# Substitutions in a nanobody against a Micrococcales DUF2087 protein

The target was a DUF2087 domain-containing protein from Micrococcales, possibly just one domain of it: MDFPTPPPDLARLFNKHGDLVSMPVKKDLRLQFLTWIASTLPKGRDLTETEINAGLRPIDGDVATLRRYLVEAGLVERPSPGTYRVPAVAD

The starting nanobody, numbered sequentially along the chain, was: EVQLVESGGGLVQPGGSLRLSCAASGRTSDVNVMGWYRQAPGKGRELVAGIIISNGGTGYADSVKGRFTISRDNAKNTLYLQMNSLRPEDTAVYYCAFARRLFQLLRGSSSAYWGQGTLVTVSS

The predicted pose of the binder on its target:
Amino acid sequence: MDFPTPPPDLARLFNKHGDLVSMPVKKDLRLQFLTWIASTLPKGRDLTETEINAGLRPIDGDVATLRRYLVEAGLVERPSPGTYRVPAVAD
Amino acid sequence: EVQLVESGGGLVQPGGSLRLSCAASGRTSDVNVMGWYRQAPGKGRELVAGIIISNGGTGYADSVKGRFTISRDNAKNTLYLQMNSLRPEDTAVYYCAFARRLFQLLRGSSSAYWGQGTLVTVSS
């Protein structure tokens, strides 16, 4: 399946309704999780806040928290207020 | 409270084509992902294709990649599966699924919305 699927270790982070139970505390698992989330987003172009939120909503309802973690991890750039970008280079 | 109805199944020769439709009724405002599952006789359900509403991103099982195309019609609230170059091993009951979360679709969760299925038979 070339639809973005989470690594098996991440499956237990979601309850039976598909909602994220908690953000991983351990650094390696958190980075793996955030990297997978970033892989599901449009890359190589500017996204409005509305656009990136819509891309995150299939993952979890608390999109602001996900977006903050992605920016803090360096997986999503914020070139200007209200504008986001997933780099195309490394992936 | 979403109801899904599949149609377009039938008998077709190997190499043929079919187009499946999934019409939704009810409130779909919280639906973020959609997909097609299939279940061959005596086998488990298999995710065949999926689509993310917000960006149109699609994914396919390796067994159908290049032959099947998932698409949707925003205006009609309808999901499609165009199946080309059909093979006998594609014979199955095909189900559409609508979900709030990606992981509901990926797991085949009972909490997703499911249609009743439409039978596709590929035989000489």
């Amino acid at each position: 399946m070339d639809f973005p699927t989470p690594p098996p270790d991440l499956a237990r982070l979601f309850n039976k309704h598909g909602d994220l139970v908690s953000m991983p505390v351990k650094k390696d698992l958190r980075l793996q999780f955030l990297t997978w989330i970033a892989s599901t987003l449009p890359k190589g172009r500017d996204l409005t806040e509305t656009e990136i939120n819509a891309g995150l909503r299939p993952i979890d309802g608390d999109v602001a928290t996900l977006r903050r973690y992605l920016v803090e991890a360096g997986l999503v750039e914020r070139p200007s207020p209200g504008t986001y970008r997933v780099p195309a280079v490394a992936d | 409270e979403v109801q899904l109805v599949e149609s377009g199944g039938g008998l077709v020769q190997p190499g043929g084509s079919l187009r499946l439709s999934c019409a939704a009724s009810g409130r779909t405002s919280d639906v973020n992902v959609m997909g097609w599952y299939r279940q061959a006789p005596g086998k488990g359900r298999e995710l065949v294709a999926g689509i993310i509403i917000s960006n149109g991103g699609t994914g396919y099982a390796d067994s159908v990649k290049g032959r099947f195309t998932i698409s949707r019609d925003n205006a009609k609230n309808t999901l499609y599966l165009q199946m080309n170059s059909l093979r006998p091993e594609d014979t199955a009951v095909y189900y559409c699924a609508f979900a709030r979360r990606l992981f509901q679709l990926l797991r085949g969760s009972s909490s997703a919305y499911w249609g009743q299925g439409t039978l596709v038979t590929v035989s000489s």

All structures and binding effects described here were predicted by computation, and none was measured.

Mutant 1. The starting design, the first template, received p.Val33Gly/p.Leu102Asp/p.Phe103Leu. Val33 in CDR1 had touched target Pro58. In CDR3, Leu102 had rested against target Phe3, Trp36 and Pro58, and Phe103 against target Pro6, Ala11 and Phe14. Computed binding went down, and no reliable pose emerged. Putting a charge into that hydrophobic patch was a plausible cause, though the substitutions could not be separated.

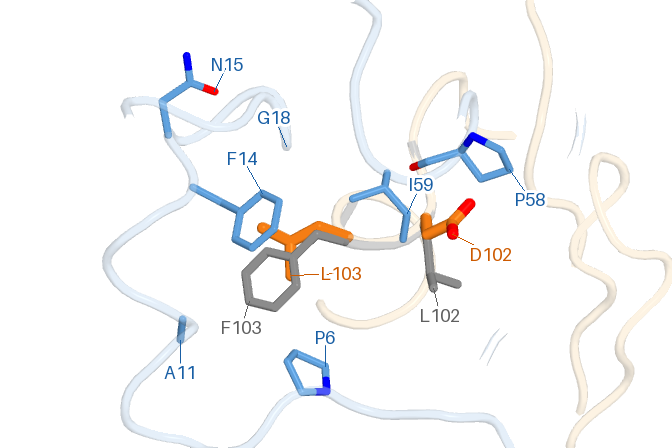
Binder p.Phe103Leu/p.Leu102Asp laid onto the template's pose near target Phe14 and Pro58, with old side chains gray, new ones orange and target residues blue. In every panel, a dashed line is a polar contact in that particular model; only those that persist from model to model count as bonds in the text.

Mutant 2. In p.Ile51Arg/p.Gln104Leu/p.Ser109Gly, the CDR2 isoleucine had only grazed target Phe3, while Gln104 and Ser109 in CDR3 had hydrogen-bonded to the backbone of target His17 and Lys16, respectively. Predicted affinity was essentially unchanged, and the template stayed. Arg51 remained peripheral, Leu104 lay against target His17 and Gly18, and Gly109 made no lasting contact. Either those hydrogen bonds mattered little or the new packing offset their loss.

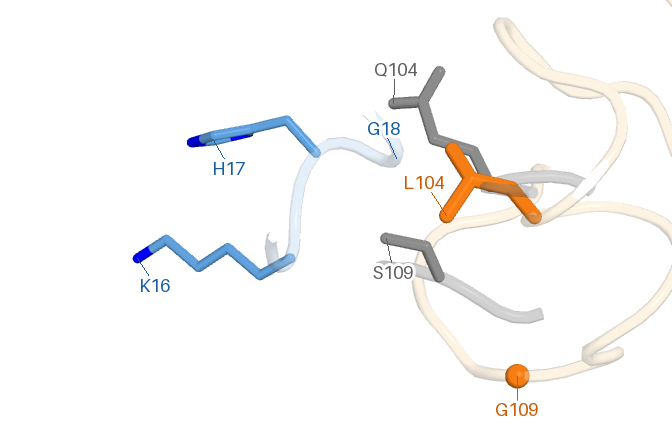
Binder p.Gln104Leu/p.Ser109Gly beside target Lys16, His17 and Gly18.

Mutant 3. On its own, p.Ser109Ala removed the hydroxyl from the CDR3 residue that had bonded to the backbone of target Lys16. The calculation was indifferent, so the substitution was not kept. Ala109 merely brushed that lysine, suggesting that the serine's hydrogen bond was dispensable.

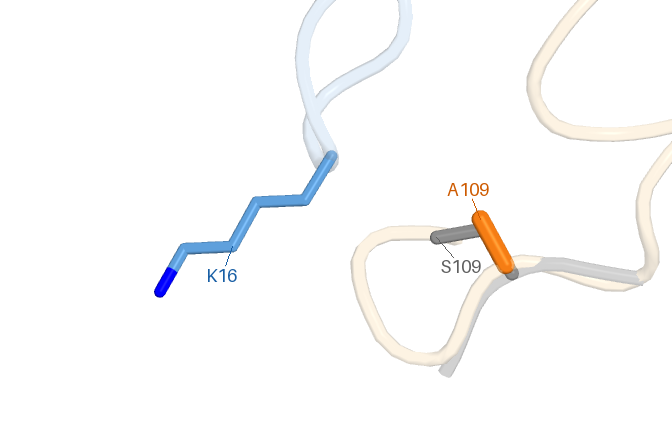
Binder p.Ser109Ala next to target Lys16.

Mutant 4. The CDR2 substitution p.Ile52Thr put a smaller, more polar side chain where isoleucine had leaned on target Phe3. Computed binding held level, and the template was retained. Thr52 still met the ring, probably because threonine keeps a branched shape and a methyl group.

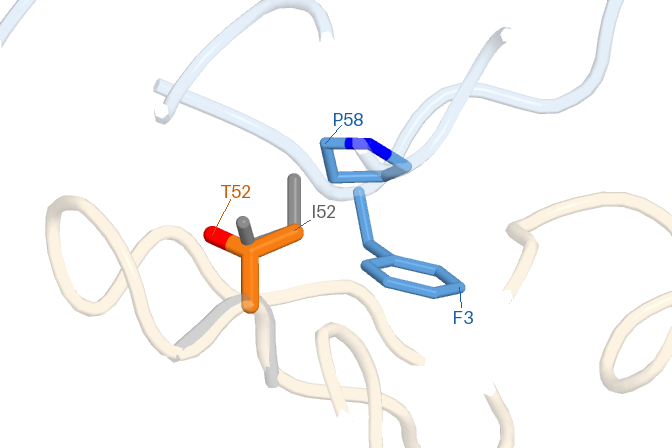
Binder p.Ile52Thr with target Phe3 and Pro58.

Mutant 5. With p.Leu102Phe, an aromatic ring replaced the CDR3 leucine that sat among target Phe3, Trp36 and Pro58 and shared a backbone hydrogen bond with the proline. The mutant performed about as well as the template in silico and was set aside. Phe102 preserved those contacts and reached target Pro4, but binder Ser54 lost its hydrogen bond to target Ala54. The patch apparently accepted a larger hydrophobe without rewarding it.

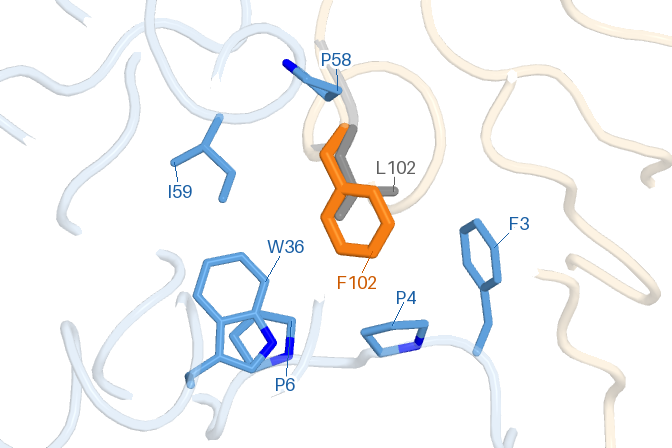
Binder p.Leu102Phe among target Phe3, Pro4, Trp36 and Pro58.

Mutant 6. Next came p.Asn32Lys/p.Arg101His/p.Phe103Glu. Asn32 in CDR1 had touched target Pro58, and Phe103 had covered target Pro6, Ala11 and Phe14. Arg101 in CDR3 had formed a salt bridge with target Asp19 and a hydrogen bond to the backbone of target Arg57. The combination was disfavored by the calculation, which could not place the nanobody with confidence. Histidine is a poor stand-in for arginine's reach and charge, and glutamate suits nonpolar surroundings badly, so either could have contributed.

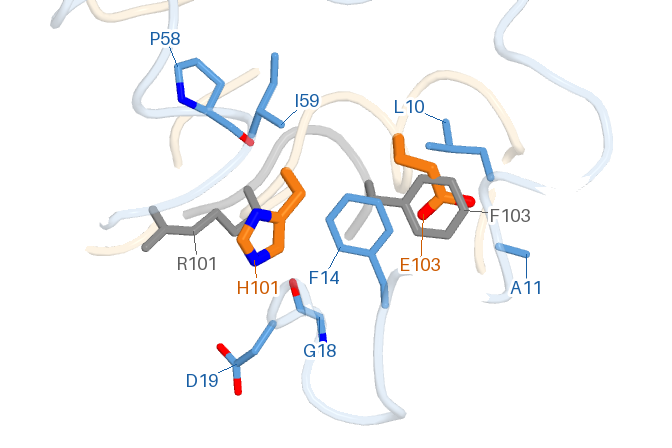
Binder p.Arg101His/p.Phe103Glu near target Ala11, Phe14, Asp19 and Pro58.

Mutant 7. The substitution p.Asn55Asp added a negative charge to a CDR2 residue that had only skimmed target Thr40 and Pro42. Predicted affinity was lower, and the binding mode became uncertain. Since the side chain's shape hardly changed, the charge was the likely problem, perhaps because target Glu51 lay in the same region.

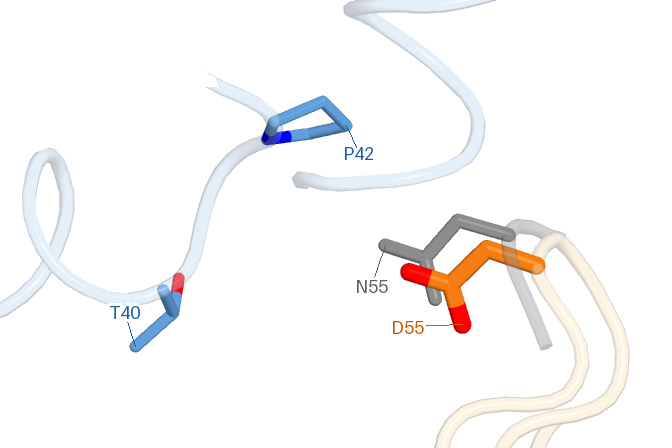
Binder p.Asn55Asp beside target Thr40 and Pro42.

Mutant 8. In p.Gly50Val/p.Leu102Gln, the CDR2 glycine had been just within reach of target Phe3, while the leucine had nestled against target Phe3, Trp36 and Pro58. This pair underperformed in silico and gave no trustworthy pose. As in mutant 1, a polar residue at binder position 102 may have suited the hydrophobic patch poorly, although the valine could have shared the blame.

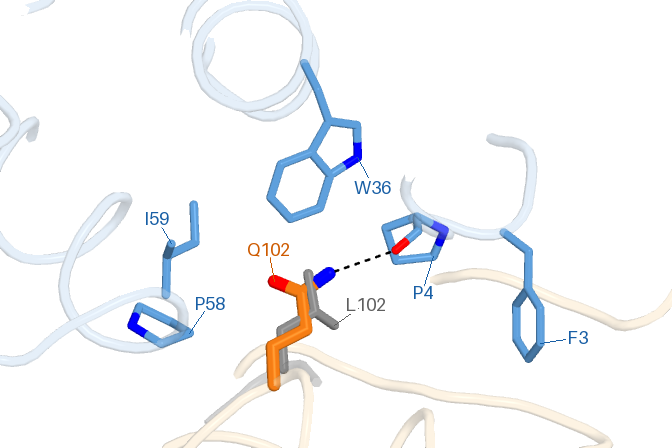
Binder p.Leu102Gln with target Phe3, Trp36 and Pro58.

Mutant 9. The same glycine, with its marginal contact to target Phe3, was changed alone in p.Gly50Glu. Computed binding went up, and this became the template. Glu50 itself held no steady contact. Elsewhere, binder Thr58 formed backbone hydrogen bonds with target Met1 and Phe3, and binder Asn55 bonded to the backbone of target Thr40, while binder Gln104 lost its bond to target His17. The benefit seemed indirect, possibly a resettling of CDR2.

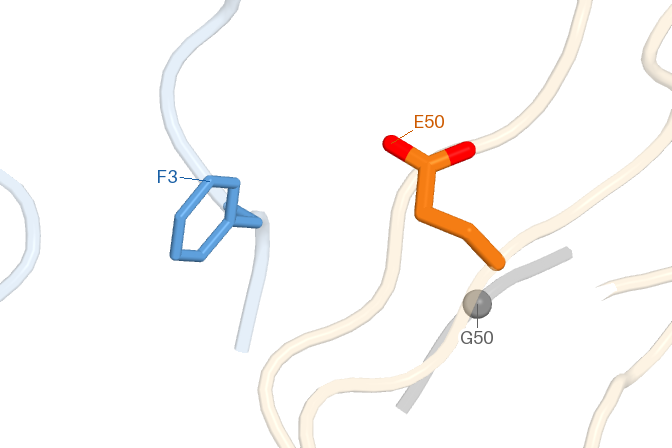
Binder p.Gly50Glu near target Phe3.

Mutant 10. The substitution p.Gly57Arg introduced a long, charged side chain into CDR2, where glycine had lightly touched target Met1 and Phe3. It was predicted to destabilize the complex severely, and the template stood. With no dependable pose, there were no contacts to explain the drop.

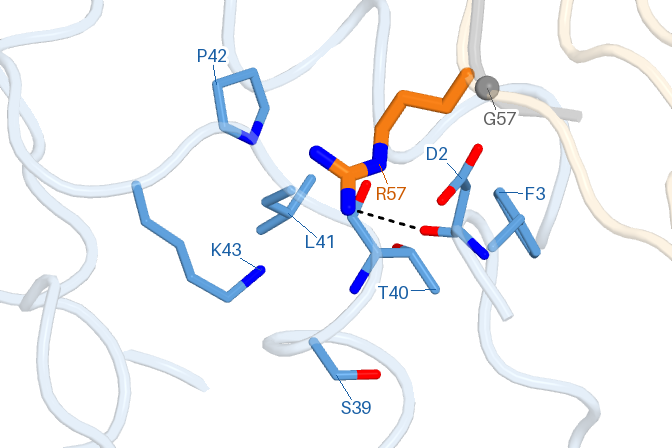
Binder p.Gly57Arg near target Phe3, Ser39, Thr40 and Pro42.

Mutant 11. That arginine appeared again in p.Asn32Leu/p.Gly57Arg/p.Phe103Ile. In the template, Asn32 had touched target Arg57 and Pro58, Gly57 had grazed the target's N-terminus, and Phe103 had contacted target Pro6, Ala11, Phe14 and Trp36. Predicted affinity was higher, and all three substitutions were carried forward. Leu32 kept the asparagine's partners, binder Arg57 lay against target Thr40, and Ile103 met target Pro6, Phe14 and Gly18. The backbone bonds of binder Thr58 disappeared. The arginine's effect evidently depended on its companions, perhaps because they seated the nanobody differently, but neither could be credited individually.

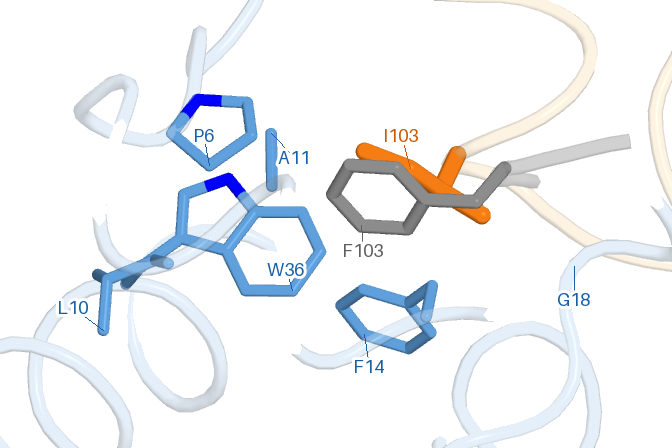
Binder p.Phe103Ile among target Pro6, Phe14, Gly18 and Trp36.

Mutant 12. By now Asn55 in CDR2 rested on target Pro42, and p.Asn55Phe exchanged it for an aromatic ring. The calculation favored the change, making it the new template. Phe55 kept the proline contact and extended to target Leu47 and to Glu51 and Gly55 in a target helix. A broad, uncharged side chain probably covered this partly hydrophobic surface better, consistent with the earlier result for aspartate.

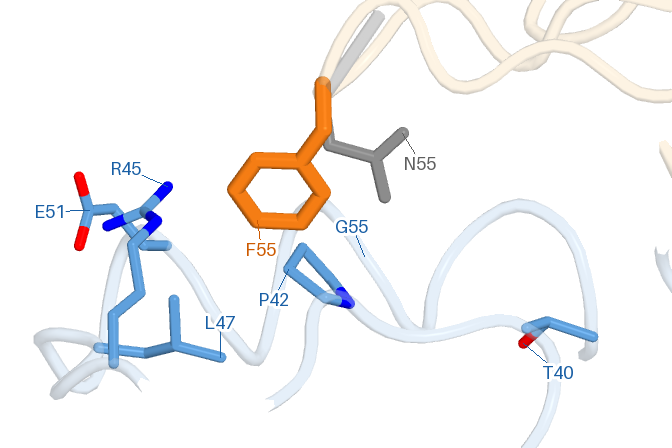
Binder p.Asn55Phe with target Pro42, Leu47, Glu51 and Gly55.

Mutant 13. Both substitutions in p.Arg101Gly/p.Leu106Ile fell in CDR3. Arg101 had paired with target Asp19, bonded to the backbone of target Arg57 and touched target Gly18 and Asp60, while Leu106 had lain on target Pro6. Computed binding fell sharply, so neither was kept. Gly101 only brushed target Pro58, Ile106 scarcely reached target Pro4, and binder Ser111 lost its bond to target Lys16. Losing the arginine's network was the likelier cause, though it was not isolated here.

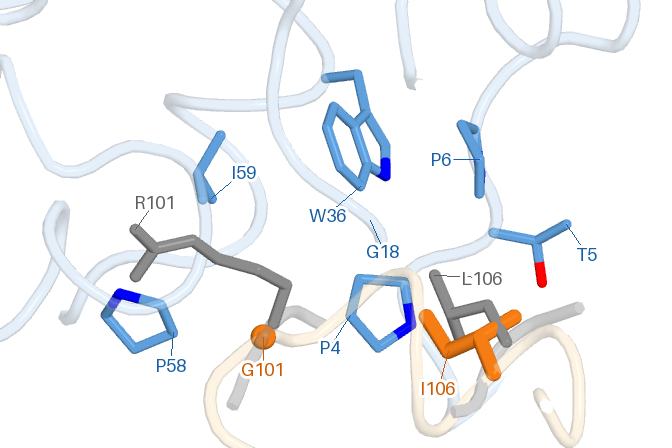
Binder p.Arg101Gly/p.Leu106Ile near target Pro4, Pro6, Gly18 and Pro58.

Mutant 14. In p.Gly59Ile, a branched side chain replaced a CDR2 glycine that had made slight contact with target Asp2 and Phe3. Predicted affinity was much lower, and the glycine stayed. Ile59 did reach target Phe3 and Pro4, but binder Tyr60 lost a hydrogen bond to target Asp2, binder Glu50 left target Phe3, and binder Leu102 stopped packing against target Pro58. In this setting, isoleucine's shape may have nudged the target's N-terminus out of place.

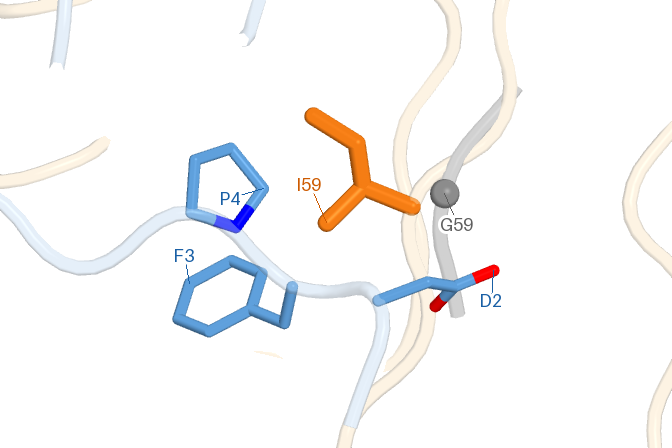
Binder p.Gly59Ile beside target Asp2, Phe3 and Pro4.

Mutant 15. The CDR2 pair p.Glu50Gly/p.Ser54Ala removed a glutamate that had come to lie on target Phe3 and trimmed a serine touching target Ala54. It outperformed the template in silico and replaced it. Gly50 hardly met the phenylalanine, binder Ala54 kept the serine's contact, and binder Arg57 gained one with target Pro4. Alanine may have matched its nonpolar partner better, or the once-helpful glutamate may have become a burden as its surroundings changed.

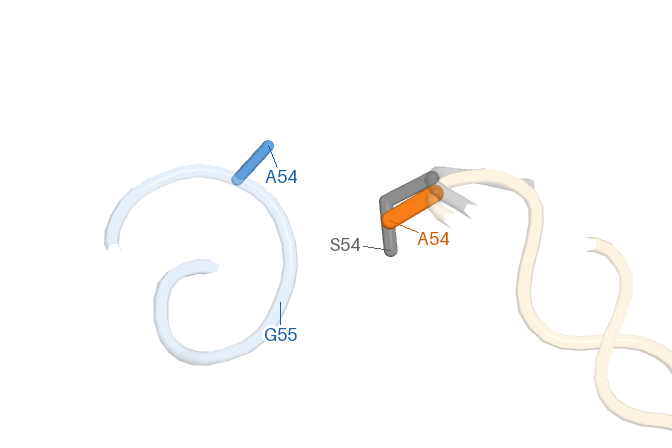
Binder p.Ser54Ala against target Ala54 and Gly55.

Mutant 16. The next set was p.Arg57Pro/p.Ile103Leu/p.Leu105Phe/p.Leu106Phe. Binder Arg57 had touched target Pro4 and bonded to the backbone of target Ser39. In CDR3, Ile103 had met target Pro6, Phe14 and Gly18, Leu105 had grazed target Phe3, and Leu106 had rested on it. The calculation strongly disfavored the set, and it was dropped. Pro57 made only faint contacts, Leu103 lost target Gly18, Phe105 settled on target Phe3, and Phe106 shifted to target Thr5. Binder Gln104 and Ser111 also let go of target His17 and Lys16, so the bulkier CDR3 may have fitted less well.

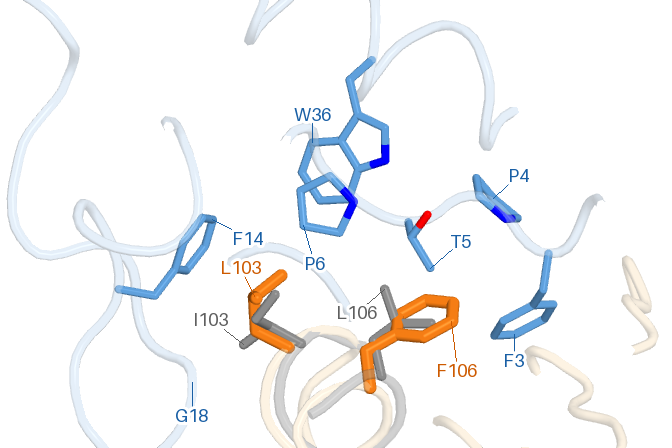
Binder p.Ile103Leu/p.Leu106Phe near target Phe3, Thr5, Pro6 and Phe14.

Mutant 17. The lone substitution p.Arg101Gln shortened and neutralized the CDR3 residue that had linked target Asp19 with the backbone of target Arg57 while touching target Gly18, Pro58 and Asp60. It was predicted to destabilize the complex, and arginine was retained. Gln101 reached only target Gly18, and binder Ser109 lost its bond to target Lys16. Polarity alone apparently could not replace arginine's length and charge.

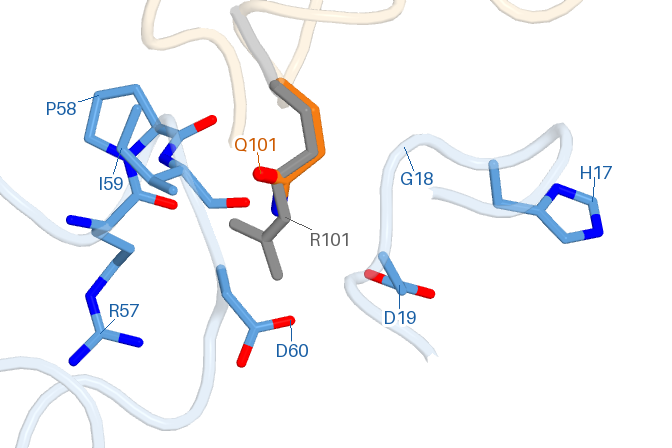
Binder p.Arg101Gln with target Gly18, Asp19, Arg57 and Asp60.

Mutant 18. In p.Phe55Leu/p.Gly59Pro/p.Leu102Phe/p.Gln104Arg, Phe55 had spanned target Pro42, Leu47, Glu51 and Gly55, and Gly59 had skimmed target Met1 and Phe3. Leu102 had contacted target Phe3 and Pro58, and Gln104 target His17. The mutant underperformed by a wide margin in silico, leaving the template in place. Arg104 gained a salt bridge to target Asp19 and Pro59 met target Asp2 and Phe3, but Leu55 lost target Leu47 and Glu51, and Phe102 lost target Phe3. Reduced packing, or proline's constraint on the backbone, may have outweighed the new charge pair.

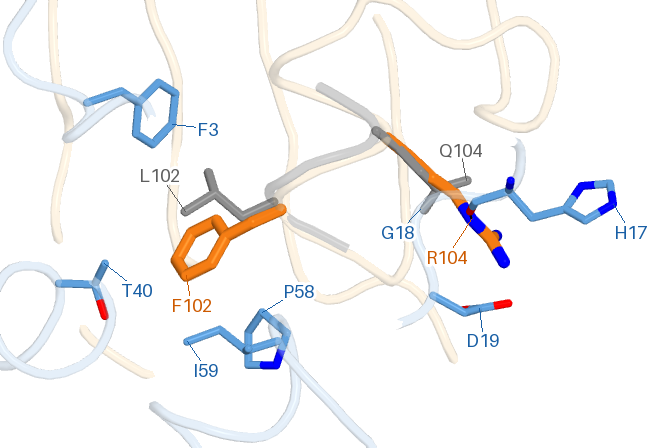
Binder p.Leu102Phe/p.Gln104Arg near target Phe3, His17, Asp19 and Pro58.

Mutant 19. In p.Val33Leu/p.Gly59Phe/p.Arg107Leu/p.Ser109Gln, Val33 had been at the edge of target Pro58, and Gly59 at the edge of target Met1 and Phe3. Arg107 had bonded to the backbone of target Ala11, Phe14 and Asn15, and Ser109 to that of target Lys16. Computed binding went up, and the set was adopted. Leu33 and Leu107 made little or no contact. Phe59 lay across target Met1, Asp2 and Phe3, while Gln109 touched target Lys16 and bonded to the backbone of target Asn15 and Gly18. A flat ring may have fitted the N-terminus where isoleucine had not, and glutamine may have made up for the arginine's lost bonds, but neither was tested alone.

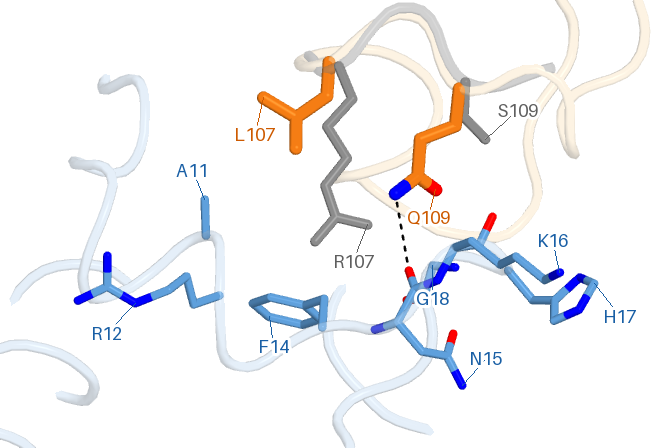
Binder p.Ser109Gln/p.Arg107Leu beside target Ala11, Asn15, Lys16 and Gly18.

Mutant 19 was the best design overall, with a confidently modelled interface and far higher predicted affinity than the start. It carried p.Asn32Leu/p.Val33Leu/p.Ser54Ala/p.Asn55Phe/p.Gly57Arg/p.Gly59Phe/p.Phe103Ile/p.Arg107Leu/p.Ser109Gln, and its sequence was: EVQLVESGGGLVQPGGSLRLSCAASGRTSDVLLMGWYRQAPGKGRELVAGIIIAFGRTFYADSVKGRFTISRDNAKNTLYLQMNSLRPEDTAVYYCAFARRLIQLLLGQSSAYWGQGTLVTVSS

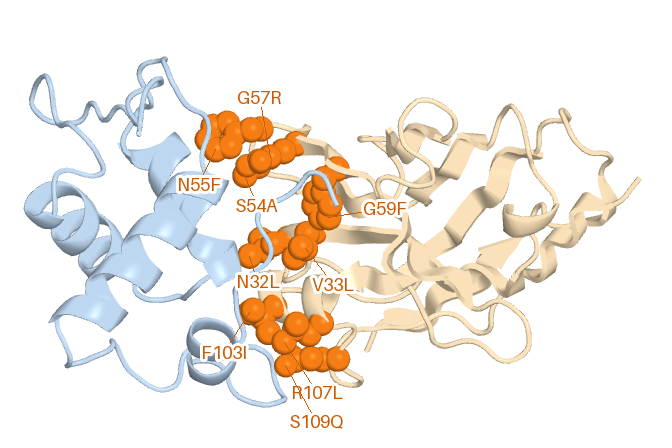
The final complex, with the target pale blue, the binder pale orange and side chains that differ from the start as orange spheres.

Against this target, the predictions favored hydrophobic cover flanked by polar anchors. Binder position 102 suited leucine, or phenylalanine in the starting design, against target Phe3, Trp36 and Pro58. Nonpolar Ile103 and Leu106 extended that cover to target Phe14 and Pro6. Binder position 101 called for arginine, which bridged target Asp19 and the backbone of target Arg57. Alongside it, binder Arg100 also paired with target Asp19, while Gln109 and Ser111 bonded to the backbone of the same loop.

In CDR2, the clearest computed preference was for an aromatic ring at position 55, over target Pro42 and Leu47. The target's N-terminus was held by binder Ile52, Arg57 and Phe59, helped by framework Leu47, Tyr60, Asp62 and Lys65. The support for binder Arg57 and Phe59 came only from combinations, and the arginine was strongly disfavored when added alone.

The predictions argued against aspartate at binder position 55, isoleucine at 59 and any replacement tried for Arg101. Less directly, they also argued against polar or charged residues at binder positions 102 and 103.